The starting design is a 117-residue nanobody directed at the ribosome maturation factor RimM from Corynebacterium. All complexes described here are models, and every outcome is a prediction drawn from them rather than a measurement.

Target sequence: MTSDVELLIGRVVKAHGIRGEVAVDITTDEPDIRFAIGEVLTGKQAGKQHQLTIAKARAHQGRLLITFKEISDRNAAESLRGTQFFAPPLEDDEDDDGFYDHELEGLHVIHNGADIGTVTEITHGPAGTLLTVTLNSGKEAMIPFVHAIVPDVDLDAGQLTITPPDGLLEL

Starting nanobody: QLQLVESGGGLVQAGGSLRLSCTASGSTDPAGWFRQGPGKEREFVASISSDGTITYYVDSVKGRFTISRDNAKNTLYLQMNSLKSEDTAVYYCAAVTIRGDEVTLHWGKGTRVTVSS

Modelled complex:
Amino acid sequence: MTSDVELLIGRVVKAHGIRGEVAVDITTDEPDIRFAIGEVLTGKQAGKQHQLTIAKARAHQGRLLITFKEISDRNAAESLRGTQFFAPPLEDDEDDDGFYDHELEGLHVIHNGADIGTVTEITHGPAGTLLTVTLNSGKEAMIPFVHAIVPDVDLDAGQLTITPPDGLLEL
Amino acid sequence: QLQLVESGGGLVQAGGSLRLSCTASGSTDPAGWFRQGPGKEREFVASISSDGTITYYVDSVKGRFTISRDNAKNTLYLQMNSLKSEDTAVYYCAAVTIRGDEVTLHWGKGTRVTVSS
């Protein structure tokens, strides 16, 4: 709720170099989303408001170096010193689709209405998140964490439901 | 449709070694090896995660078999050492693909391994 809330996601520390880059301290857990190329940021600076469009962004020594489409030289970049960037919360997809590993570890796995085992490990890789499920037989199964296989996660009940294709549990 | 082609099977003396390969026509996710011995049900042998960092083995092959993968070549390997007559079977490669929300398990046609005394 609270669409009135804006979160501080970063702050301009200084100009960097001669071509209009700024060094930005990151204050969000989601910098890849918040500072994506093409994103338009609302910056607030001493009672002024800026609309700045990210053209390039790269990590450097614990800060993010950003080039804005509107800022092309060091003097313009230096004028942004102290600008604070704000954005509304990322509430709809992150709250629904994002689970921490510790929330998934230990969940009971329900298949066809029966408890068949427990999530014992979570692995993140290029194809996405993989759950290791220790079946009641003692065998470990690899379960891709995608909606087609895991349509429901119920953290309050301590369980998740799977609908795997034939053969997957044996792999 | 993803294709899996096994190779490397053959006849080998007990105590010997073979290396099986399974080449996929595209990228895969978790993958593994199964085998079916004469008159037996198909059984799990080994599996490996998408990035190769997690592996599992049936107890009868632990310490003798090693599963690995080379994702640049879309190839899954099974190094089989200290082979025993009970390892005689058709070995099948299996691999998962994730395409959007569709998850499919694919099987190869198998490669025969015969371990002679």

Numbering is sequential along each chain, not by antibody convention; every residue named above 120 belongs to the target.

The binder's Asp29 meets Ala127, Pro30 lies against Leu130 and Met142, and Ile54 touches Thr123. Tyr56 hydrogen-bonds to Thr132 and rests on Glu140 and Met142. Framework residues Phe34 and Phe44 share Leu171, also reaching Glu170 and Lys139 respectively. In CDR3, Ile98 meets Pro144, Val103 meets Ile149 and Leu105 covers Gly167.

This design is the first reference, the running best on which each step is made and judged.

## Step 1: P30I

Problem: What does P30I do in CDR1?

Solution: It ranks far higher and becomes the reference. Isoleucine keeps proline's contacts with Leu130 and Met142 and adds Pro144 and Leu171, probably filling this hydrophobic patch more completely. Elsewhere, binder Ser47 gains Leu171, Asp51 gains Pro126 and Ile54 gains Met142.

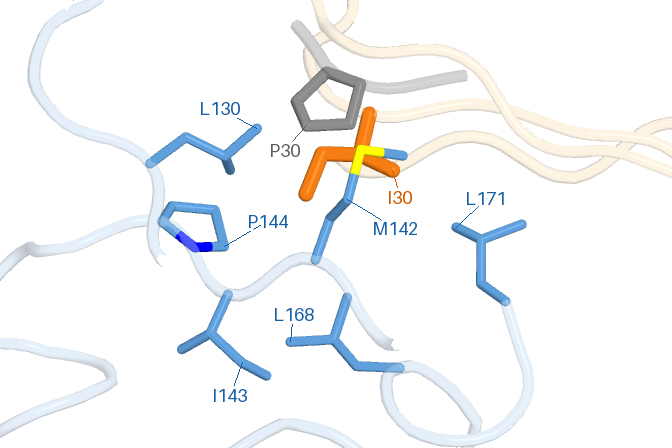
P30I, with the old side chain gray, the new one orange, and target residues including Leu130, Met142, Pro144 and Leu171 blue. These views use one predicted model apiece and draw its polar contacts as dashes; some don't hold up in repeat predictions, and the text doesn't count them.

## Step 2: I98V

Problem: How does I98V in CDR3 fare?

Solution: The replacement is computed to be unfavorable, so Ile98 stays. Isoleucine rests on Pro144, whereas valine, one carbon smaller, has no consistent target contact and apparently falls short.

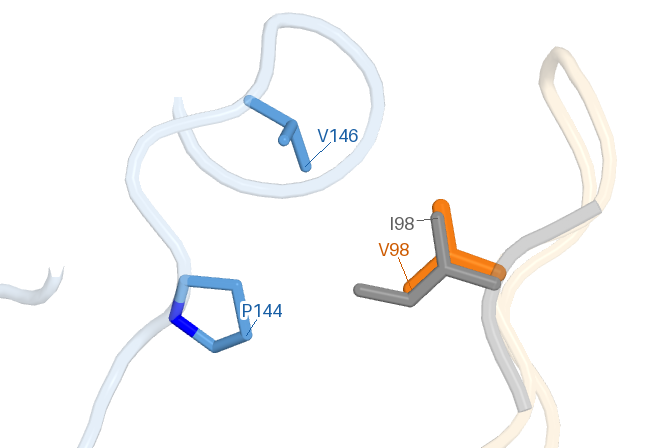
I98V beside target Pro144 and Val146.

## Step 3: I30T

Problem: What follows from I30T?

Solution: It is predicted to be severely damaging and is dropped. Threonine retains Met142 and Leu171 but loses Leu130 and Pro144, suggesting that this patch needs isoleucine's nonpolar bulk.

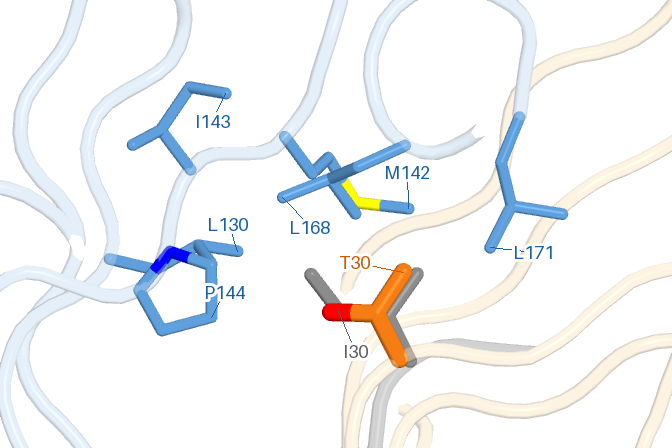
I30T among target Leu130, Met142, Pro144 and Leu171.

## Step 4: S50P

Problem: What is the effect of S50P in CDR2?

Solution: It is predicted to stabilize the complex and joins the reference. Serine only grazes Ala127, while proline sits against it. The nonpolar ring plausibly suits alanine's methyl group and may also stiffen the loop.

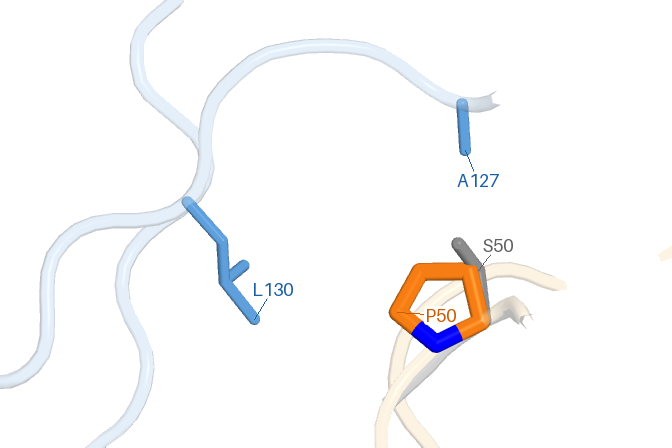
S50P near target Ala127 and Leu130.

## Step 5: V103A

Problem: How does V103A in CDR3 compare?

Solution: It is predicted to be tolerated, with no clear gain, so Val103 remains. Both residues contact Ile149 and Pro165, which may explain the tie. Binder Ile98 additionally picks up Val146.

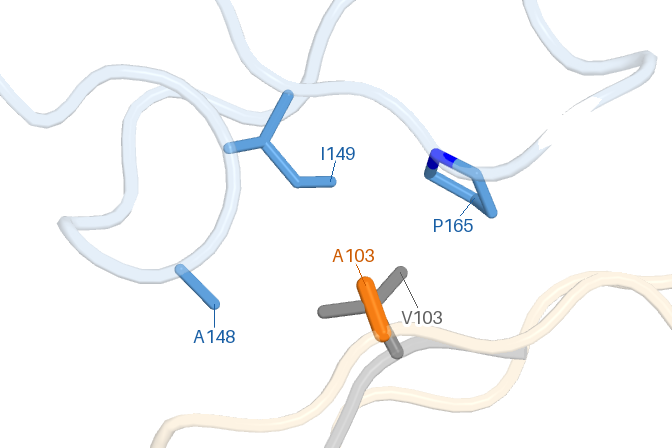
V103A with target Ala148, Ile149 and Pro165.

## Step 6: L105Y

Problem: What happens with L105Y, late in CDR3?

Solution: The variant ranks far lower and is set aside. Tyrosine keeps Gly167 and reaches Leu171, while binder Ser47 loses Leu171. The larger ring may disturb how that target leucine is seated.

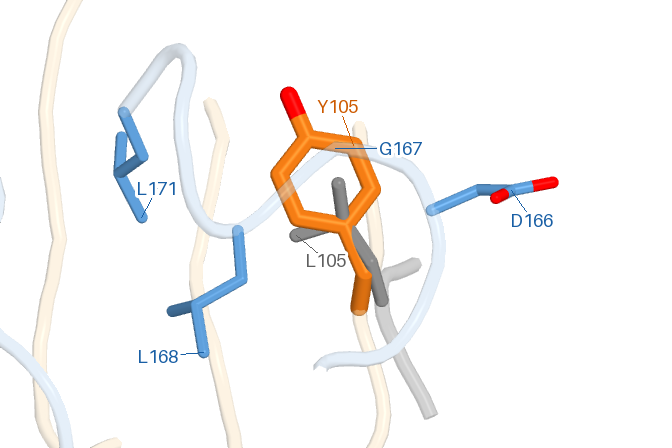
L105Y with target Asp166, Gly167, Leu168 and Leu171.

## Step 7: Y56I

Problem: Where does Y56I, just after CDR2, rank?

Solution: It ranks about level, and the reference keeps Tyr56. Isoleucine gives up the hydrogen bond to Thr132, retains Glu140 and Met142, and adds Ala141. Either the bond contributes little or the new packing offsets its loss.

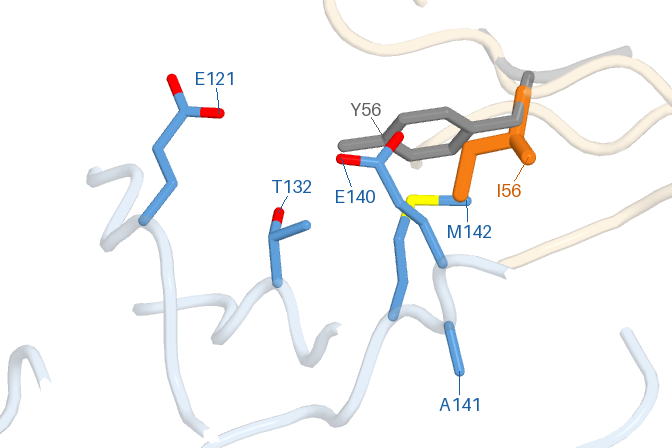
Y56I facing target Thr132, Glu140, Ala141 and Met142.

## Step 8: D51F

Problem: What comes of D51F in CDR2?

Solution: It is predicted to destabilize the complex and is not kept. Aspartate skims Gly125 and Pro126, whereas phenylalanine lies against Pro126 and Ala127. These closer contacts do not explain the decline.

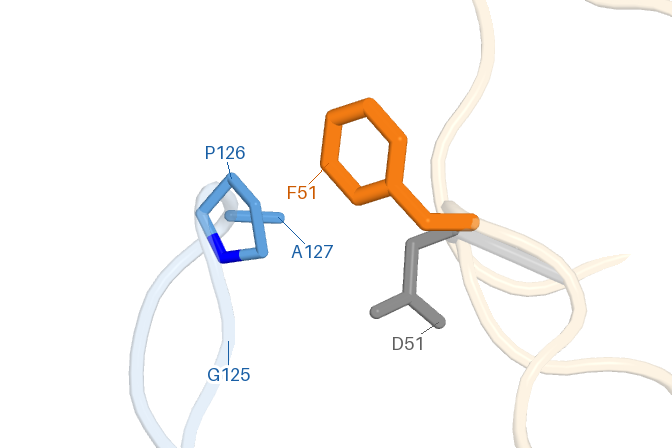
D51F beside target Gly125, Pro126 and Ala127.

## Step 9: L105A

Problem: How does the design respond to L105A?

Solution: The replacement is computed to be highly unfavorable, and Leu105 stays. Alanine loses Gly167 and merely brushes Asp166, probably being too short to cover the backbone that glycine leaves exposed.

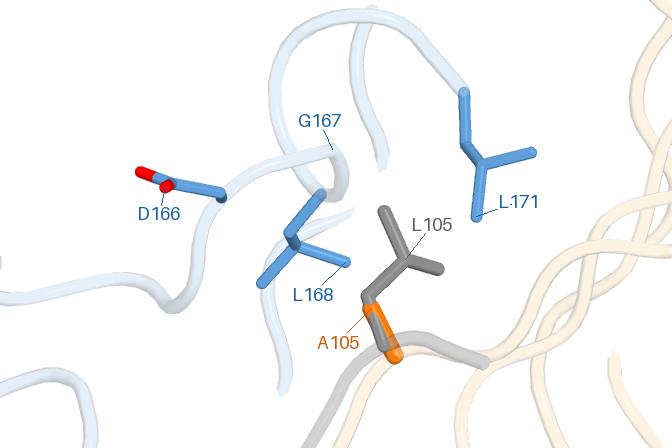
L105A near target Asp166 and Gly167.

## Step 10: V96L

Problem: What does V96L do early in CDR3?

Solution: It is predicted to be advantageous and enters the reference alongside P30I and S50P. Valine only just reaches Leu168 and Leu171, while leucine settles against Pro144 and Leu168. Its extra length seems to close a hydrophobic gap.

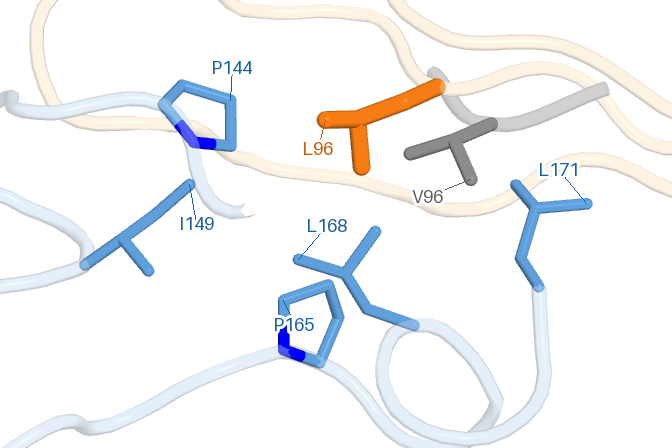
V96L among target Pro144, Leu168 and Leu171.

## Step 11: S49T

Problem: How does S49T in CDR2 fare?

Solution: It ranks lower, leaving the reference unchanged. Serine lightly touches Leu130 and Met142. Threonine engages Leu130, but binder Phe44 loses Lys139 and Ile54 loses Met142, as though the added methyl nudges the binder out of position.

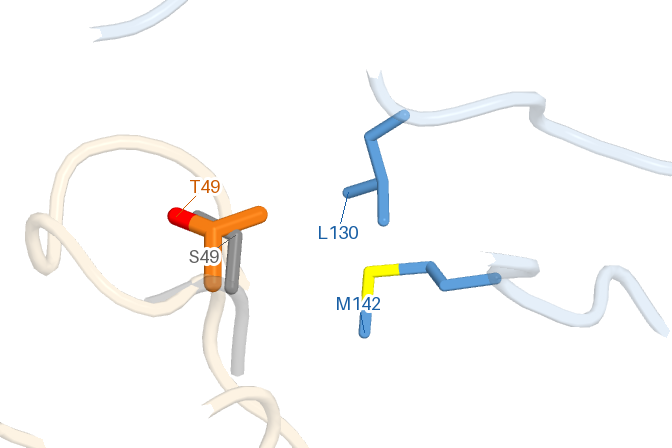
S49T beside target Leu130 and Met142.

## Step 12: S49I

Problem: What about S49I at the same position?

Solution: It is predicted to be strongly damaging, so Ser49 remains. Isoleucine presses on both Leu130 and Met142, yet Phe44 and Ile54 suffer the same losses, and Tyr56 loses its hydrogen bond to Thr132. Increasing bulk here appears increasingly disruptive.

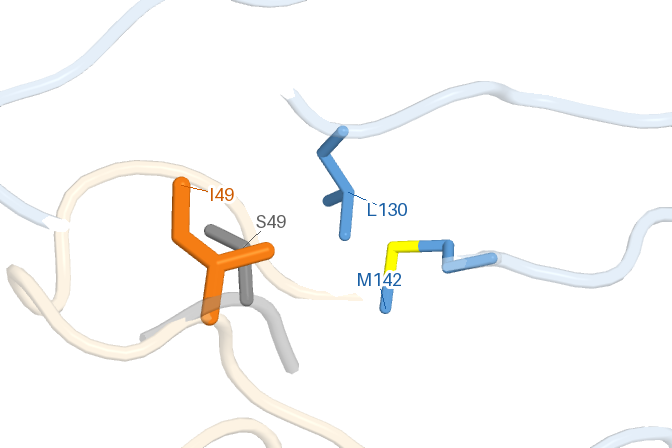
S49I beside target Leu130 and Met142.

## Step 13: G32M

Problem: What results from G32M, just beyond CDR1?

Solution: It is predicted to destabilize the complex greatly and is discarded. Glycine grazes Leu171, whereas methionine contacts Leu168. Binder Leu96 and Leu105 gain Pro165, but Ile30 and Phe34 lose Leu171 and Phe44 loses Lys139. Glycine probably leaves room that Leu171 needs.

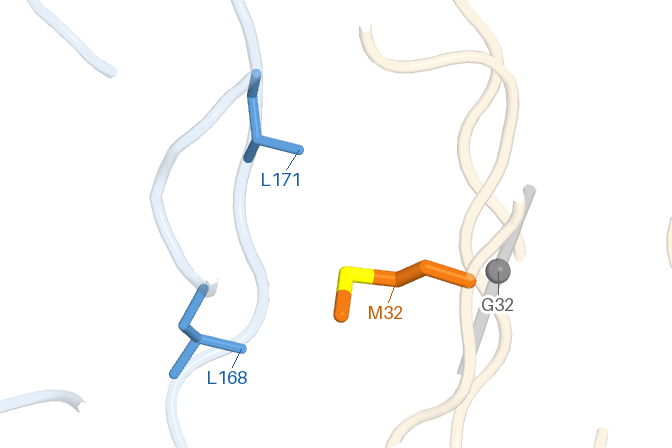
G32M with target Leu168 and Leu171.

## Step 14: L105Y with Leu96

Problem: How does L105Y compare now that the reference carries Leu96?

Solution: Again it ranks far lower and is dropped. Tyrosine keeps Gly167, adds a hydrogen bond to its backbone and reaches Leu171. No contact is lost this time, so the earlier Ser47 loss cannot be the whole explanation, and the penalty remains unexplained.

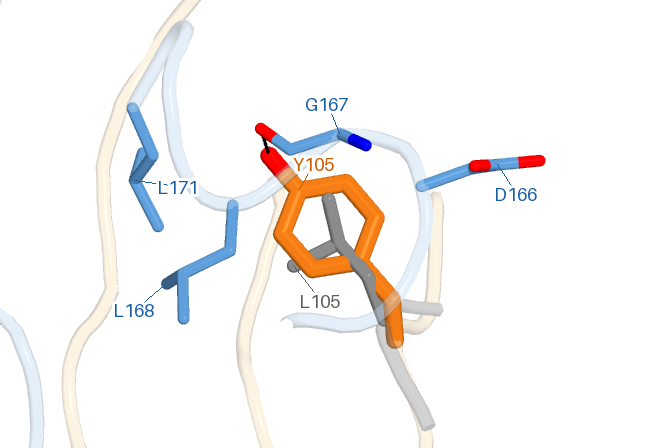
L105Y near target Gly167 and Leu171.

## Step 15: A94Y

Problem: What does A94Y do at the base of CDR3?

Solution: It is computed to be very unfavorable, and Ala94 stays. Tyrosine turns a glancing contact with Leu171 into a full one, but binder Ser47 loses Leu171 and Leu96 loses Leu168. The ring likely crowds this region.

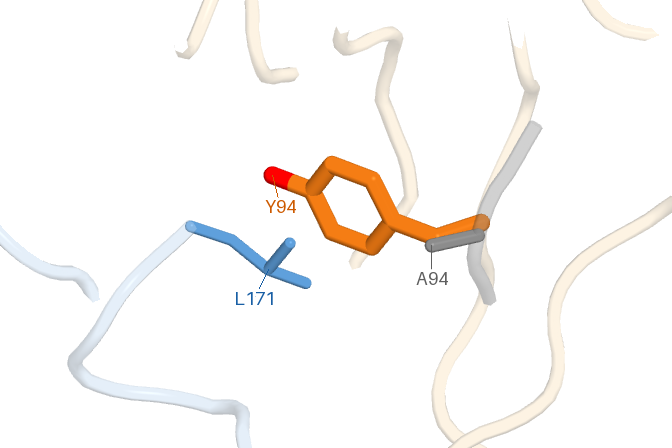
A94Y next to target Leu171.

## Step 16: L105K

Problem: What is the effect of L105K?

Solution: It is predicted to be heavily damaging, so the reference stands. Lysine trades packing against Gly167 for a hydrogen bond to the Asp166 backbone. Binder Phe44 gains Glu170 and Ser47 hydrogen-bonds to the Leu171 backbone, while Leu96 loses Pro144. The polar gains apparently cannot replace leucine's nonpolar fit.

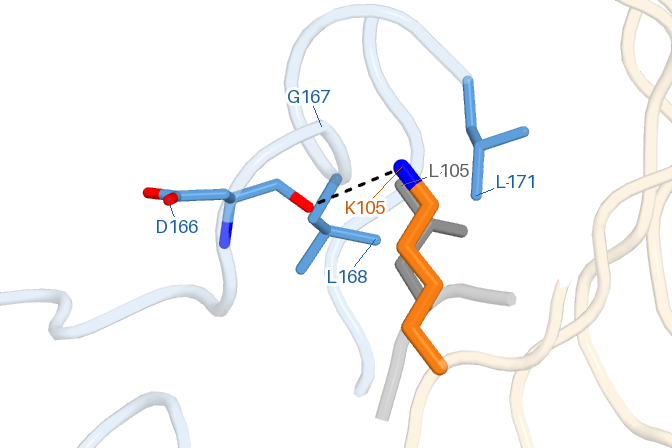
L105K with target Asp166, Gly167, Leu168 and Leu171.

## What this target wants

The best design carries P30I, S50P and V96L. It ranks far higher than the start, and its interface is predicted with confidence.

Final nanobody: QLQLVESGGGLVQAGGSLRLSCTASGSTDIAGWFRQGPGKEREFVASISPDGTITYYVDSVKGRFTISRDNAKNTLYLQMNSLKSEDTAVYYCAALTIRGDEVTLHWGKGTRVTVSS

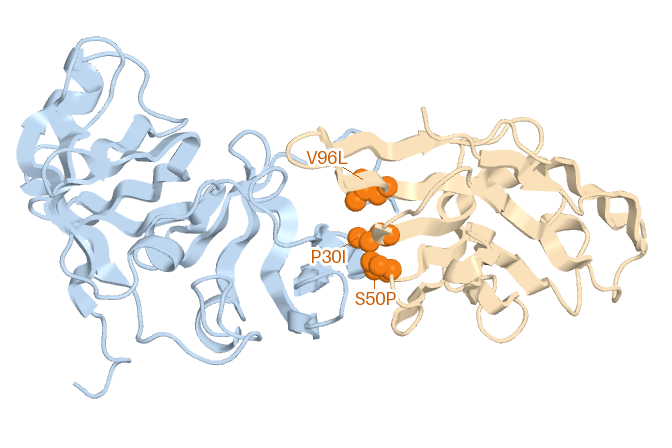
The final complex, with the target pale blue, the binder pale orange and side chains that differ from the start as orange spheres.

The predictions favor fitted hydrophobic side chains over the target's Leu130, Met142, Pro144, Leu168 and Leu171. On the binder, that means isoleucine at 30, leucine at 96 and isoleucine at 98, each preferred to the smaller alternatives tried. Proline at 50 suits Ala127, and leucine at 105 suits Gly167 far better than alanine, tyrosine or lysine. Phe34, Phe44, Ser47 and Ile54 also line the interface, though they are untested, while position 56 accepts isoleucine and 103 accepts alanine.

The predictions also favor keeping Gly32, Ser49 and Ala94 small, since bulk there makes local contacts at the expense of others, and avoiding phenylalanine at 51. An added contact or hydrogen bond is not enough by itself: the favored replacements extend nonpolar packing while leaving the surrounding interface intact.